User: The target is the alkaline shock protein from Heliobacteriaceae.

Target sequence: MTVKNHSDMGSVSIADDVIANLAGQAAKECYGLVGMAPKHVFAGIGVNKRAEKAAQGIQVNAYGDHSVSLDLHVIMTYGVRIPEVARTVMERVKSAIEDQLGLSVREVNVHVHGLKIPD

Starting minibinder: SNSFVIRPKDGKLTIEDPDGNPAPFIVFKDEDGNPILVLVLKDGYLPIGPADSEEAKELLREAEAQ

This is the structural model for those sequences.
């Protein structure tokens, strides 16, 4: 499993995992999020598409022009300013992906599935 | 489900229900007169923050345009 920095376009599946992982790390640094949740936990039995990257509550939609859109499934801290937290998450995730991977981010959608009360 | 989605639309924040319809919200003033933005969900009301933030003003202006 020797990896290398090939010219991109080697594998879409690998690129989606990298994008999701980076987005998840950026989102976890934002104040006001308790964590990420897989979509299927909040949508009942998520039967899963083997081709989708739903791990850690993040879905990536890649387009053929080196752009992506993301759907983040989150749980927020009860009492936070939800619109401001969501904007911060969108900005942090967009910046991380564009700065570190060179992709264009079309949109980041923040799906709030729950609020967690402190303690 | 009781979830909701906050997403950009034409560069502006919007809040939608899981079916993609605009989520309704109202402004409530607390005991001290501070405006609070409240999301109307199927199962009740959810305070989502001050109504005077930049993000809340953006949401409110879009709602008035409807």
């Amino acid at each position: 499993m020797t990896v290398k920095n090939h010219s991109d376009m080697g594998s879409v599946s690998i690129a989606d995992d990298v994008i999701a992982n980076l987005a998840g790390q950026a989102a976890k640094e934002c104040y006001g999020l308790v964590g990420m949740a897989p979509k299927h936990v909040f949508a009942g039995i998520g039967v899963n598409k083997r081709a989708e990257k739903a791990a850690q509550g993040i879905q990536v939609n890649a387009y053929g022009d080196h752009s992506v859109s993301l759907d983040l499934h989150v749980i927020m801290t009860y009492g936070v300013r939800i619109p401001e937290v969501a904007r911060t998450v969108m900005e942090r995730v967009k910046s991380a992906i564009e700065d570190q991977l060179g992709l264009s981010v079309r949109e980041v959608n923040v799906h709030v599935h729950g609020l967690k009360i402190p303690d | 489900s009781n979830s909701f989605v906050i997403r950009p639309k034409d560069g502006k924040l919007t809040i939608e229900d899981p079916d993609g319809n605009p989520a309704p919200f109202i402004v409530f003033k607390d005991e001290d007169g501070n405006p609070i933005l409240v999301l109307v969900l199927k199962d009740g009301y959810l305070p989502i923050g001050p109504a005077d933030s930049e993000e809340a003003k953006e949401l409110l202006r879009e709602a008035e345009a409807q």

All structures and binding effects here are computed predictions, not measurements.

For the first round, does valine in place of both Phe4 and Ile48 in the binder favour or disfavour binding?

Advisor: It strongly disfavours predicted binding. Both are strand residues that touch the target's Ile82, with Phe4 also meeting target Val112 and Ile48 target Pro83. The variant has no reliable bound arrangement. The smaller valines may leave this hydrophobic patch poorly covered, though neither can be blamed alone. The starting design remains the baseline.

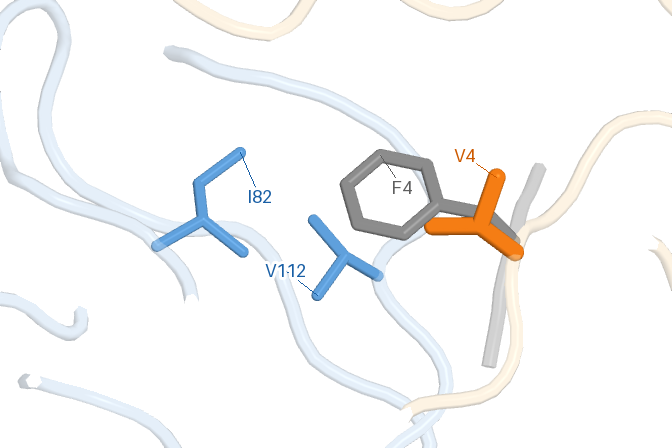
Valine in place of Phe4 beside target Ile82 and Val112, with the old side chain gray, the new one orange and target residues blue. These views use one predicted model apiece and draw its polar contacts as dashes; the text goes by what most predictions agree on, which may be fewer bonds.

User: Does a binder with isoleucine in place of Ser1 and glutamate in place of Pro50 lose affinity?

Advisor: Yes, much of the predicted affinity is lost. Ser1 has no stable target contact, while Pro50 rests against the target's Arg81 from a loop. Glutamate could in principle pair with that arginine, but the variant cannot be placed with confidence. Losing proline's rigidity may contribute.

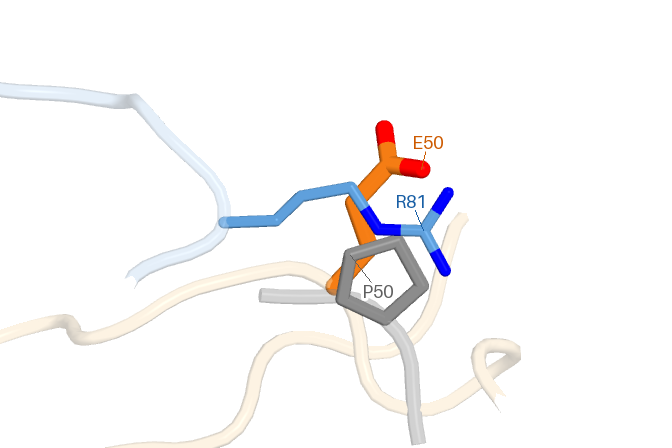
Glutamate in place of Pro50, beside target Arg81.

User: Say whether tyrosine in place of Arg7, with histidine in place of Glu55, hurts or helps the binder.

Advisor: It hurts predicted binding badly. Arg7, on the first strand, forms a salt bridge with target Glu107 and a hydrogen bond to target Asn109. Glu55, on the helix, lies against the target's Pro83, Glu84 and Arg87. No dependable complex emerges, perhaps because two separate contact areas are disturbed at once.

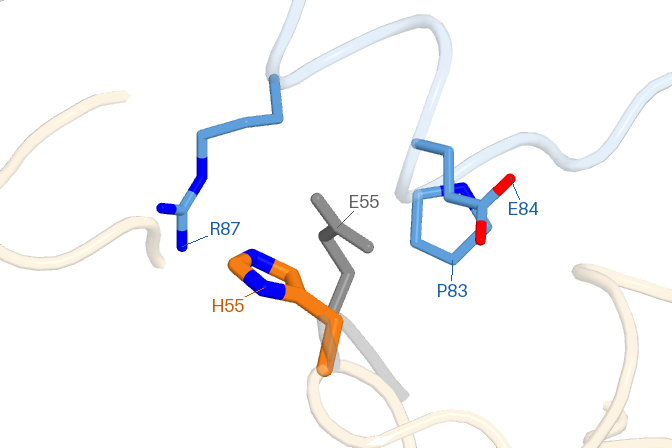
Histidine in place of Glu55, overlaid on the baseline pose near target Pro83, Glu84 and Arg87.

User: Would glutamate in place of Pro8 strengthen the binder's grip?

Advisor: No, predicted binding stays roughly where it was. Pro8, on the first strand, touches the target's Glu107, whereas glutamate forms a salt bridge with the target's Arg87. The gain and loss seem to cancel, and proline stays.

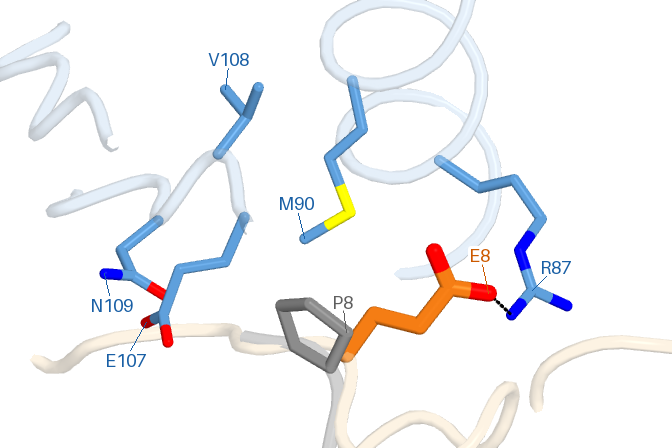
Glutamate in place of Pro8, with target Arg87, Met90, Glu107, Val108 and Asn109.

User: Rate leucine in place of the binder's Ser53 as positive, negative or null for affinity.

Advisor: Strongly negative, by prediction. This loop serine only grazes the target's Glu84, yet with leucine the binder finds no convincing position. A larger, nonpolar group may be unwelcome beside that carboxylate, but so faint a contact explains little.

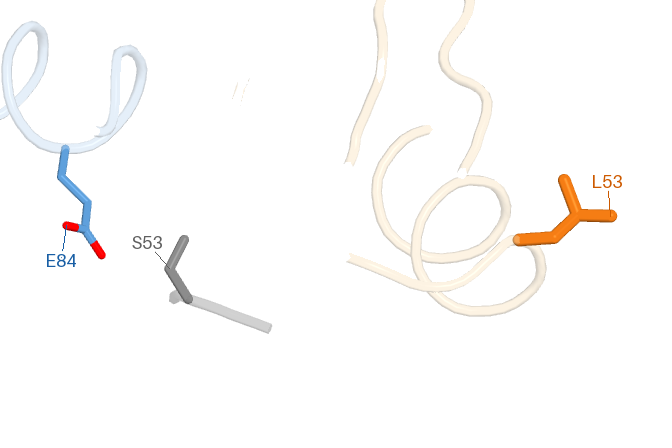
Leucine in place of Ser53, overlaid on the baseline pose near target Glu84.

User: Comment on whether tyrosine in place of that same Ser53 favours or disfavours binding.

Advisor: It heavily disfavours modelled binding, and the placement is again uncertain. Tyrosine retains a hydroxyl but fares as poorly as leucine, which suggests that the loop needs serine's small size.

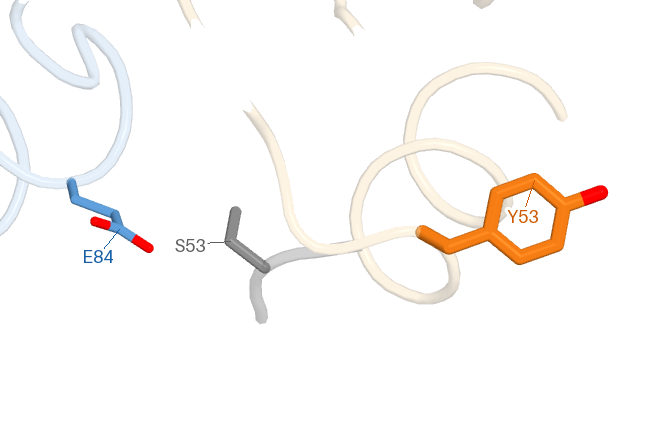
Tyrosine in place of Ser53, overlaid on the baseline pose near target Glu84.

User: Does the binder lose affinity with glutamate in place of Val5 and valine in place of Ile48?

Advisor: Yes, a large loss is predicted. Val5 leans on the target's His111, and Ile48 meets the target's Ile82 through both packing and a backbone hydrogen bond. The variant has no trustworthy pose. Valine at position 48 has now appeared in two poor pairs, which casts suspicion on it without isolating its effect.

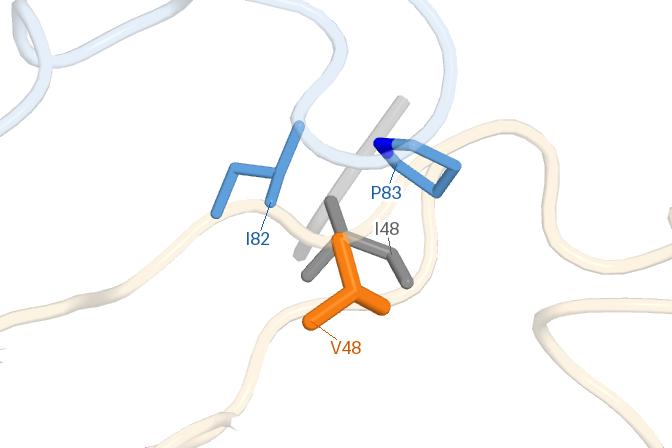
Valine in place of Ile48, beside target Ile82 and Pro83.

User: Does leucine in place of Pro8 hurt or help the binder?

Advisor: It hurts predicted binding. Leucine trades proline's contact with target Glu107 for one with target Met90, and the binder's Glu55 gains a salt bridge to target Arg87. These look favourable, so the contacts do not explain the decline.

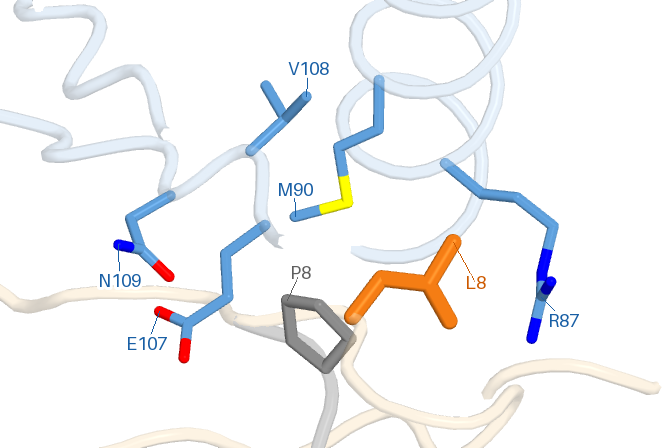
Leucine in place of Pro8, with target Arg87, Met90, Glu107, Val108 and Asn109.

User: Would glutamate in place of Pro50, with tyrosine in place of Leu59, strengthen the binder's hold?

Advisor: No, the modelled hold weakens sharply. In the baseline, Pro50 touches target Arg81 and the helix residue Leu59 touches target Pro83, but the variant cannot be positioned reliably. Tyrosine may crowd the helix, or the glutamate, common to two poor pairs, may be responsible.

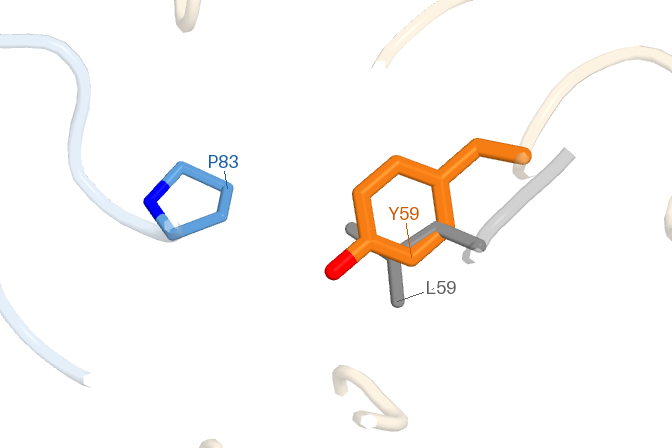
Tyrosine in place of Leu59, beside target Pro83.

User: How does histidine in place of the binder's Ser3 rate for affinity: positive, negative or null?

Advisor: Negative, with a large predicted drop. Ser3 sits just before the first strand, against the target's His113, and with histidine no clear binding mode remains. A ring may be too bulky where the chains approach each other.

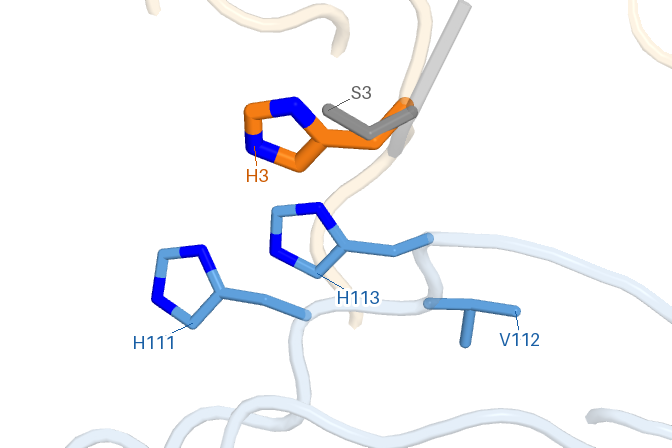
Histidine in place of Ser3, with target His111, Val112 and His113.

User: Does glutamate in place of the binder's Phe28 favour or disfavour binding?

Advisor: It favours predicted binding. Neither residue at this third-strand position makes lasting contact with the target, so the interface offers no explanation. Glutamate might suit the binder's own surface or overall charge better. This variant becomes the baseline.

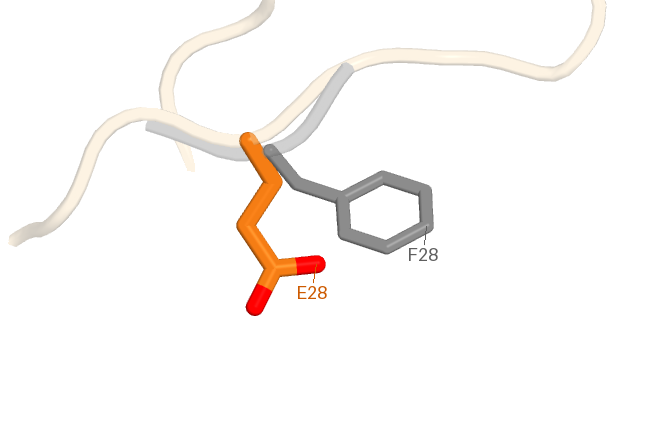
Glutamate in place of Phe28, with no target residue near enough to draw.

User: Does the binder lose affinity with leucine in place of Ala23?

Advisor: No, it is predicted to gain affinity. This loop position has no consistent target contact before or after. Leucine could improve packing within the binder, though that is conjecture. Leu23 joins Glu28 in the baseline.

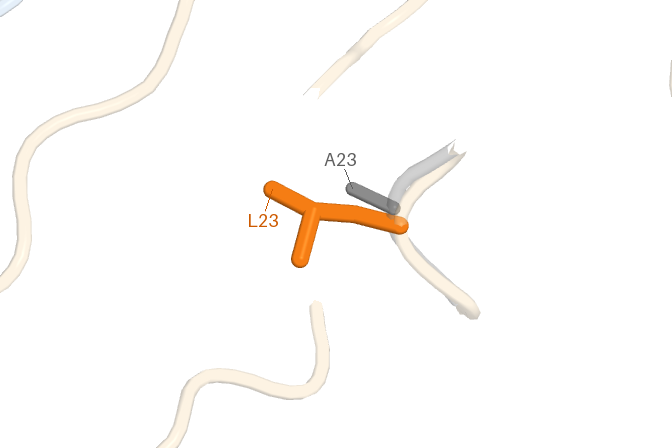
Leucine in place of Ala23, with no target residue near enough to draw.

User: Say whether leucine in place of Phe4 hurts or helps the binder.

Advisor: It hurts predicted binding severely. Phe4 nestles against the target's Ile82 and Val112 and shares a backbone hydrogen bond with the latter. With leucine, the complex is no longer well defined. Since this substitution stands alone, it suggests that hydrophobicity is not enough and that the ring's size or shape matters, in keeping with the earlier valine pair.

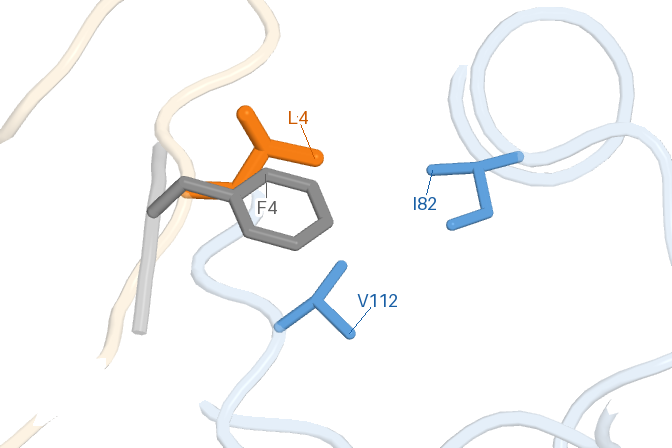
Leucine in place of Phe4, beside target Ile82 and Val112.

User: Would methionine in place of Leu13 and arginine in place of Glu55 tighten the binder's grip?

Advisor: No, the predicted grip is far weaker. Leu13, on the second strand, touches the target's Pro83, Arg87 and Met90 in this baseline. Arginine would remove the like-charge pairing of Glu55 with target Glu84, but might create another with target Arg87. The variant gives no credible pose to check this against, and methionine may share the blame.

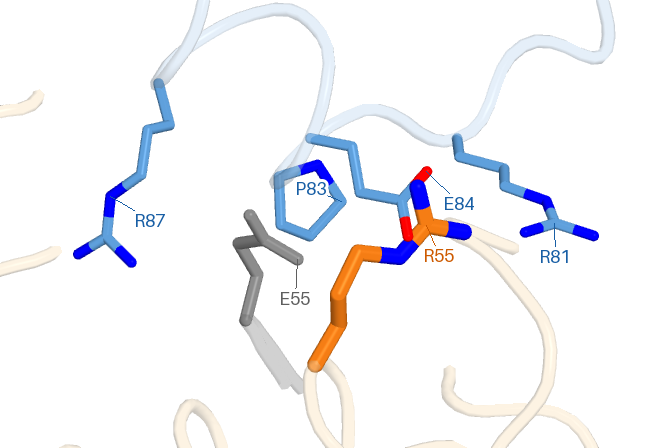
Arginine in place of Glu55, overlaid on the baseline pose near target Arg81, Pro83, Glu84 and Arg87.

User: Rate glutamate in place of Pro18, with leucine in place of Phe25, as positive, negative or null for the binder's affinity.

Advisor: Positive, according to the predictions. Pro18 has no regular target contact, whereas glutamate reaches from that loop to hydrogen-bond with the target's His111. Position 25, on the third strand, stays out of steady contact either way. The new bond is a plausible cause, but the two substitutions cannot be separated. Both enter the baseline.

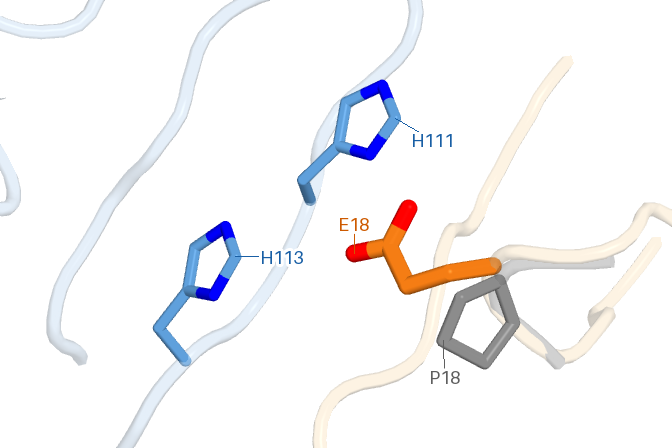
Glutamate in place of Pro18, with target His111 and His113.

User: Comment on whether methionine in place of the binder's Ile48 favours or disfavours binding.

Advisor: It is expected to do neither. Methionine keeps the backbone hydrogen bond to target Ile82 and the packing against that residue and its neighbour Pro83. Elsewhere, the binder's Leu46 gains contact with Ile82 as its Ile6 loses it, and its Ser53 gains a hydrogen bond to target Glu84. The patch seems to accommodate another sizeable hydrophobic side chain. The baseline keeps isoleucine.

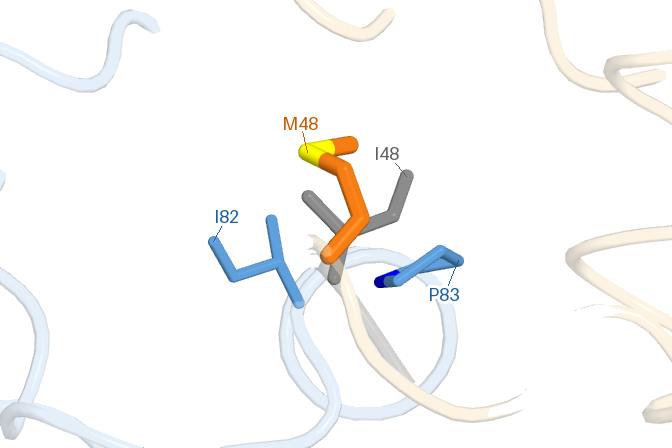
Methionine in place of Ile48, beside target Ile82 and Pro83.

User: Does a binder with asparagine in place of Ser3 and lysine in place of Glu55 lose affinity?

Advisor: Yes, computed affinity falls steeply. The baseline sets Ser3 against target His113 and Glu55 against target Pro83, Glu84 and Arg87, while the variant's placement is unresolved. Extra bulk at position 3 or a positive charge near Arg87 would each fit earlier rounds.

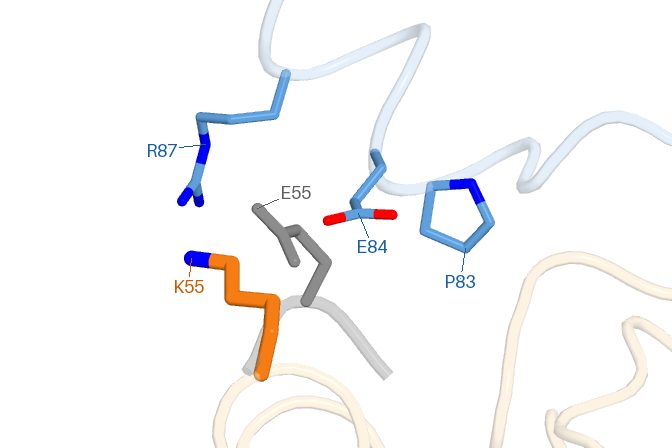
Lysine in place of Glu55, overlaid on the baseline pose near target Pro83, Glu84 and Arg87.

User: Do glutamate in place of Arg7 and aspartate in place of Glu55 hurt or help the binder?

Advisor: They hurt predicted binding greatly. Glutamate at position 7 still touches target Asn109 but loses the salt bridge to target Glu107. Aspartate at position 55 keeps contact with the target's Pro83, leaves its Glu84 and forms a salt bridge with its Arg87. That looks benign, making the charge reversal at position 7 the likelier cause, though it is not isolated.

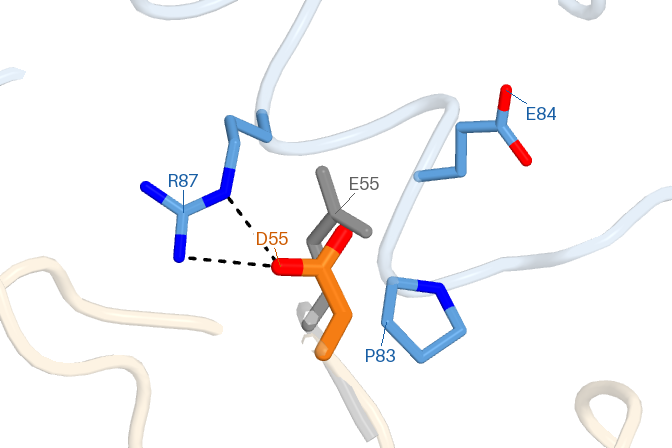
Aspartate in place of Glu55, with target Pro83, Glu84 and Arg87.

User: Would tryptophan in place of Glu58 strengthen how the binder grips the target?

Advisor: No, it greatly weakens the modelled grip. Glu58, on the helix, forms a salt bridge with target Arg87. Tryptophan instead lies against the target's Arg81, Pro83 and Glu84, and the binder shifts. Its Arg7 and Pro8 lose target Glu107, and the backbone bond from its Ile48 moves from target Ile82 to Gly79. The added packing apparently cannot repay the lost polar contacts, and the baseline stands.

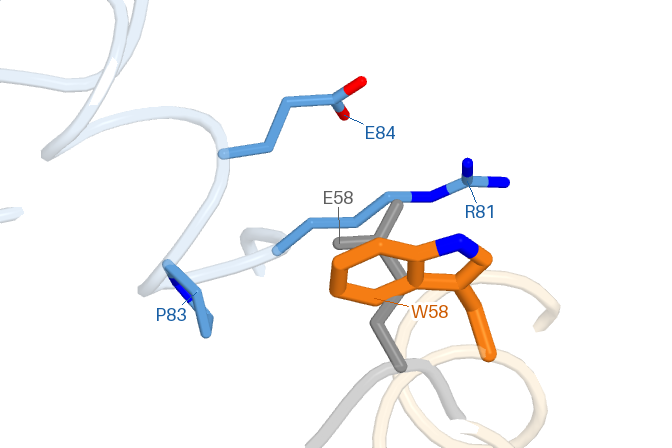
Tryptophan in place of Glu58, with the old binder overlaid on the new pose near target Arg81, Pro83 and Glu84.

User: Which design is best overall?

Advisor: The one carrying Glu18, Leu23, Leu25 and Glu28. It is predicted to bind far better than the starting design, with a confidently modelled interface.

Its sequence: SNSFVIRPKDGKLTIEDEDGNPLPLIVEKDEDGNPILVLVLKDGYLPIGPADSEEAKELLREAEAQ

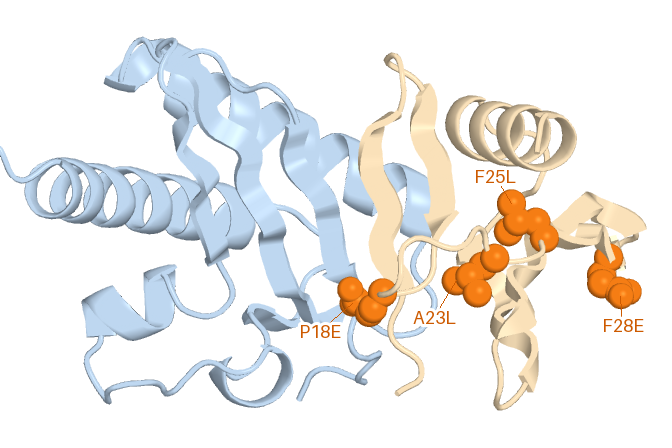
The final complex, with the target pale blue, the binder pale orange and side chains that differ from the start as orange spheres.

User: What does this target want from a binder?

Advisor: The predictions favour backbone pairing supported by hydrophobic side chains. The binder's Phe4, Ile6 and Ile48 hydrogen-bond to the backbone of the target's Val112, Val110 and Ile82, respectively, and all three crowd around Ile82. Position 4 does best with phenylalanine, while position 48 accepts isoleucine or methionine. The binder's Leu13, Leu46 and Leu59 extend the nonpolar contact to target Met90, Leu115 and Pro83.

Around that core, the predictions favour complementary polar groups on the binder: Arg7 facing target Glu107, Glu58 facing target Arg87, and possibly Glu18 reaching target His111. They argue against bulk at binder positions 3 and 53, leucine at 4 or 8, and tryptophan at 58. Its Pro50 and Glu55 are safest retained, although they change only alongside other residues. Every predicted gain comes from positions with no steady target contact at the start, so the favoured approach is to preserve the core and vary what lies around it.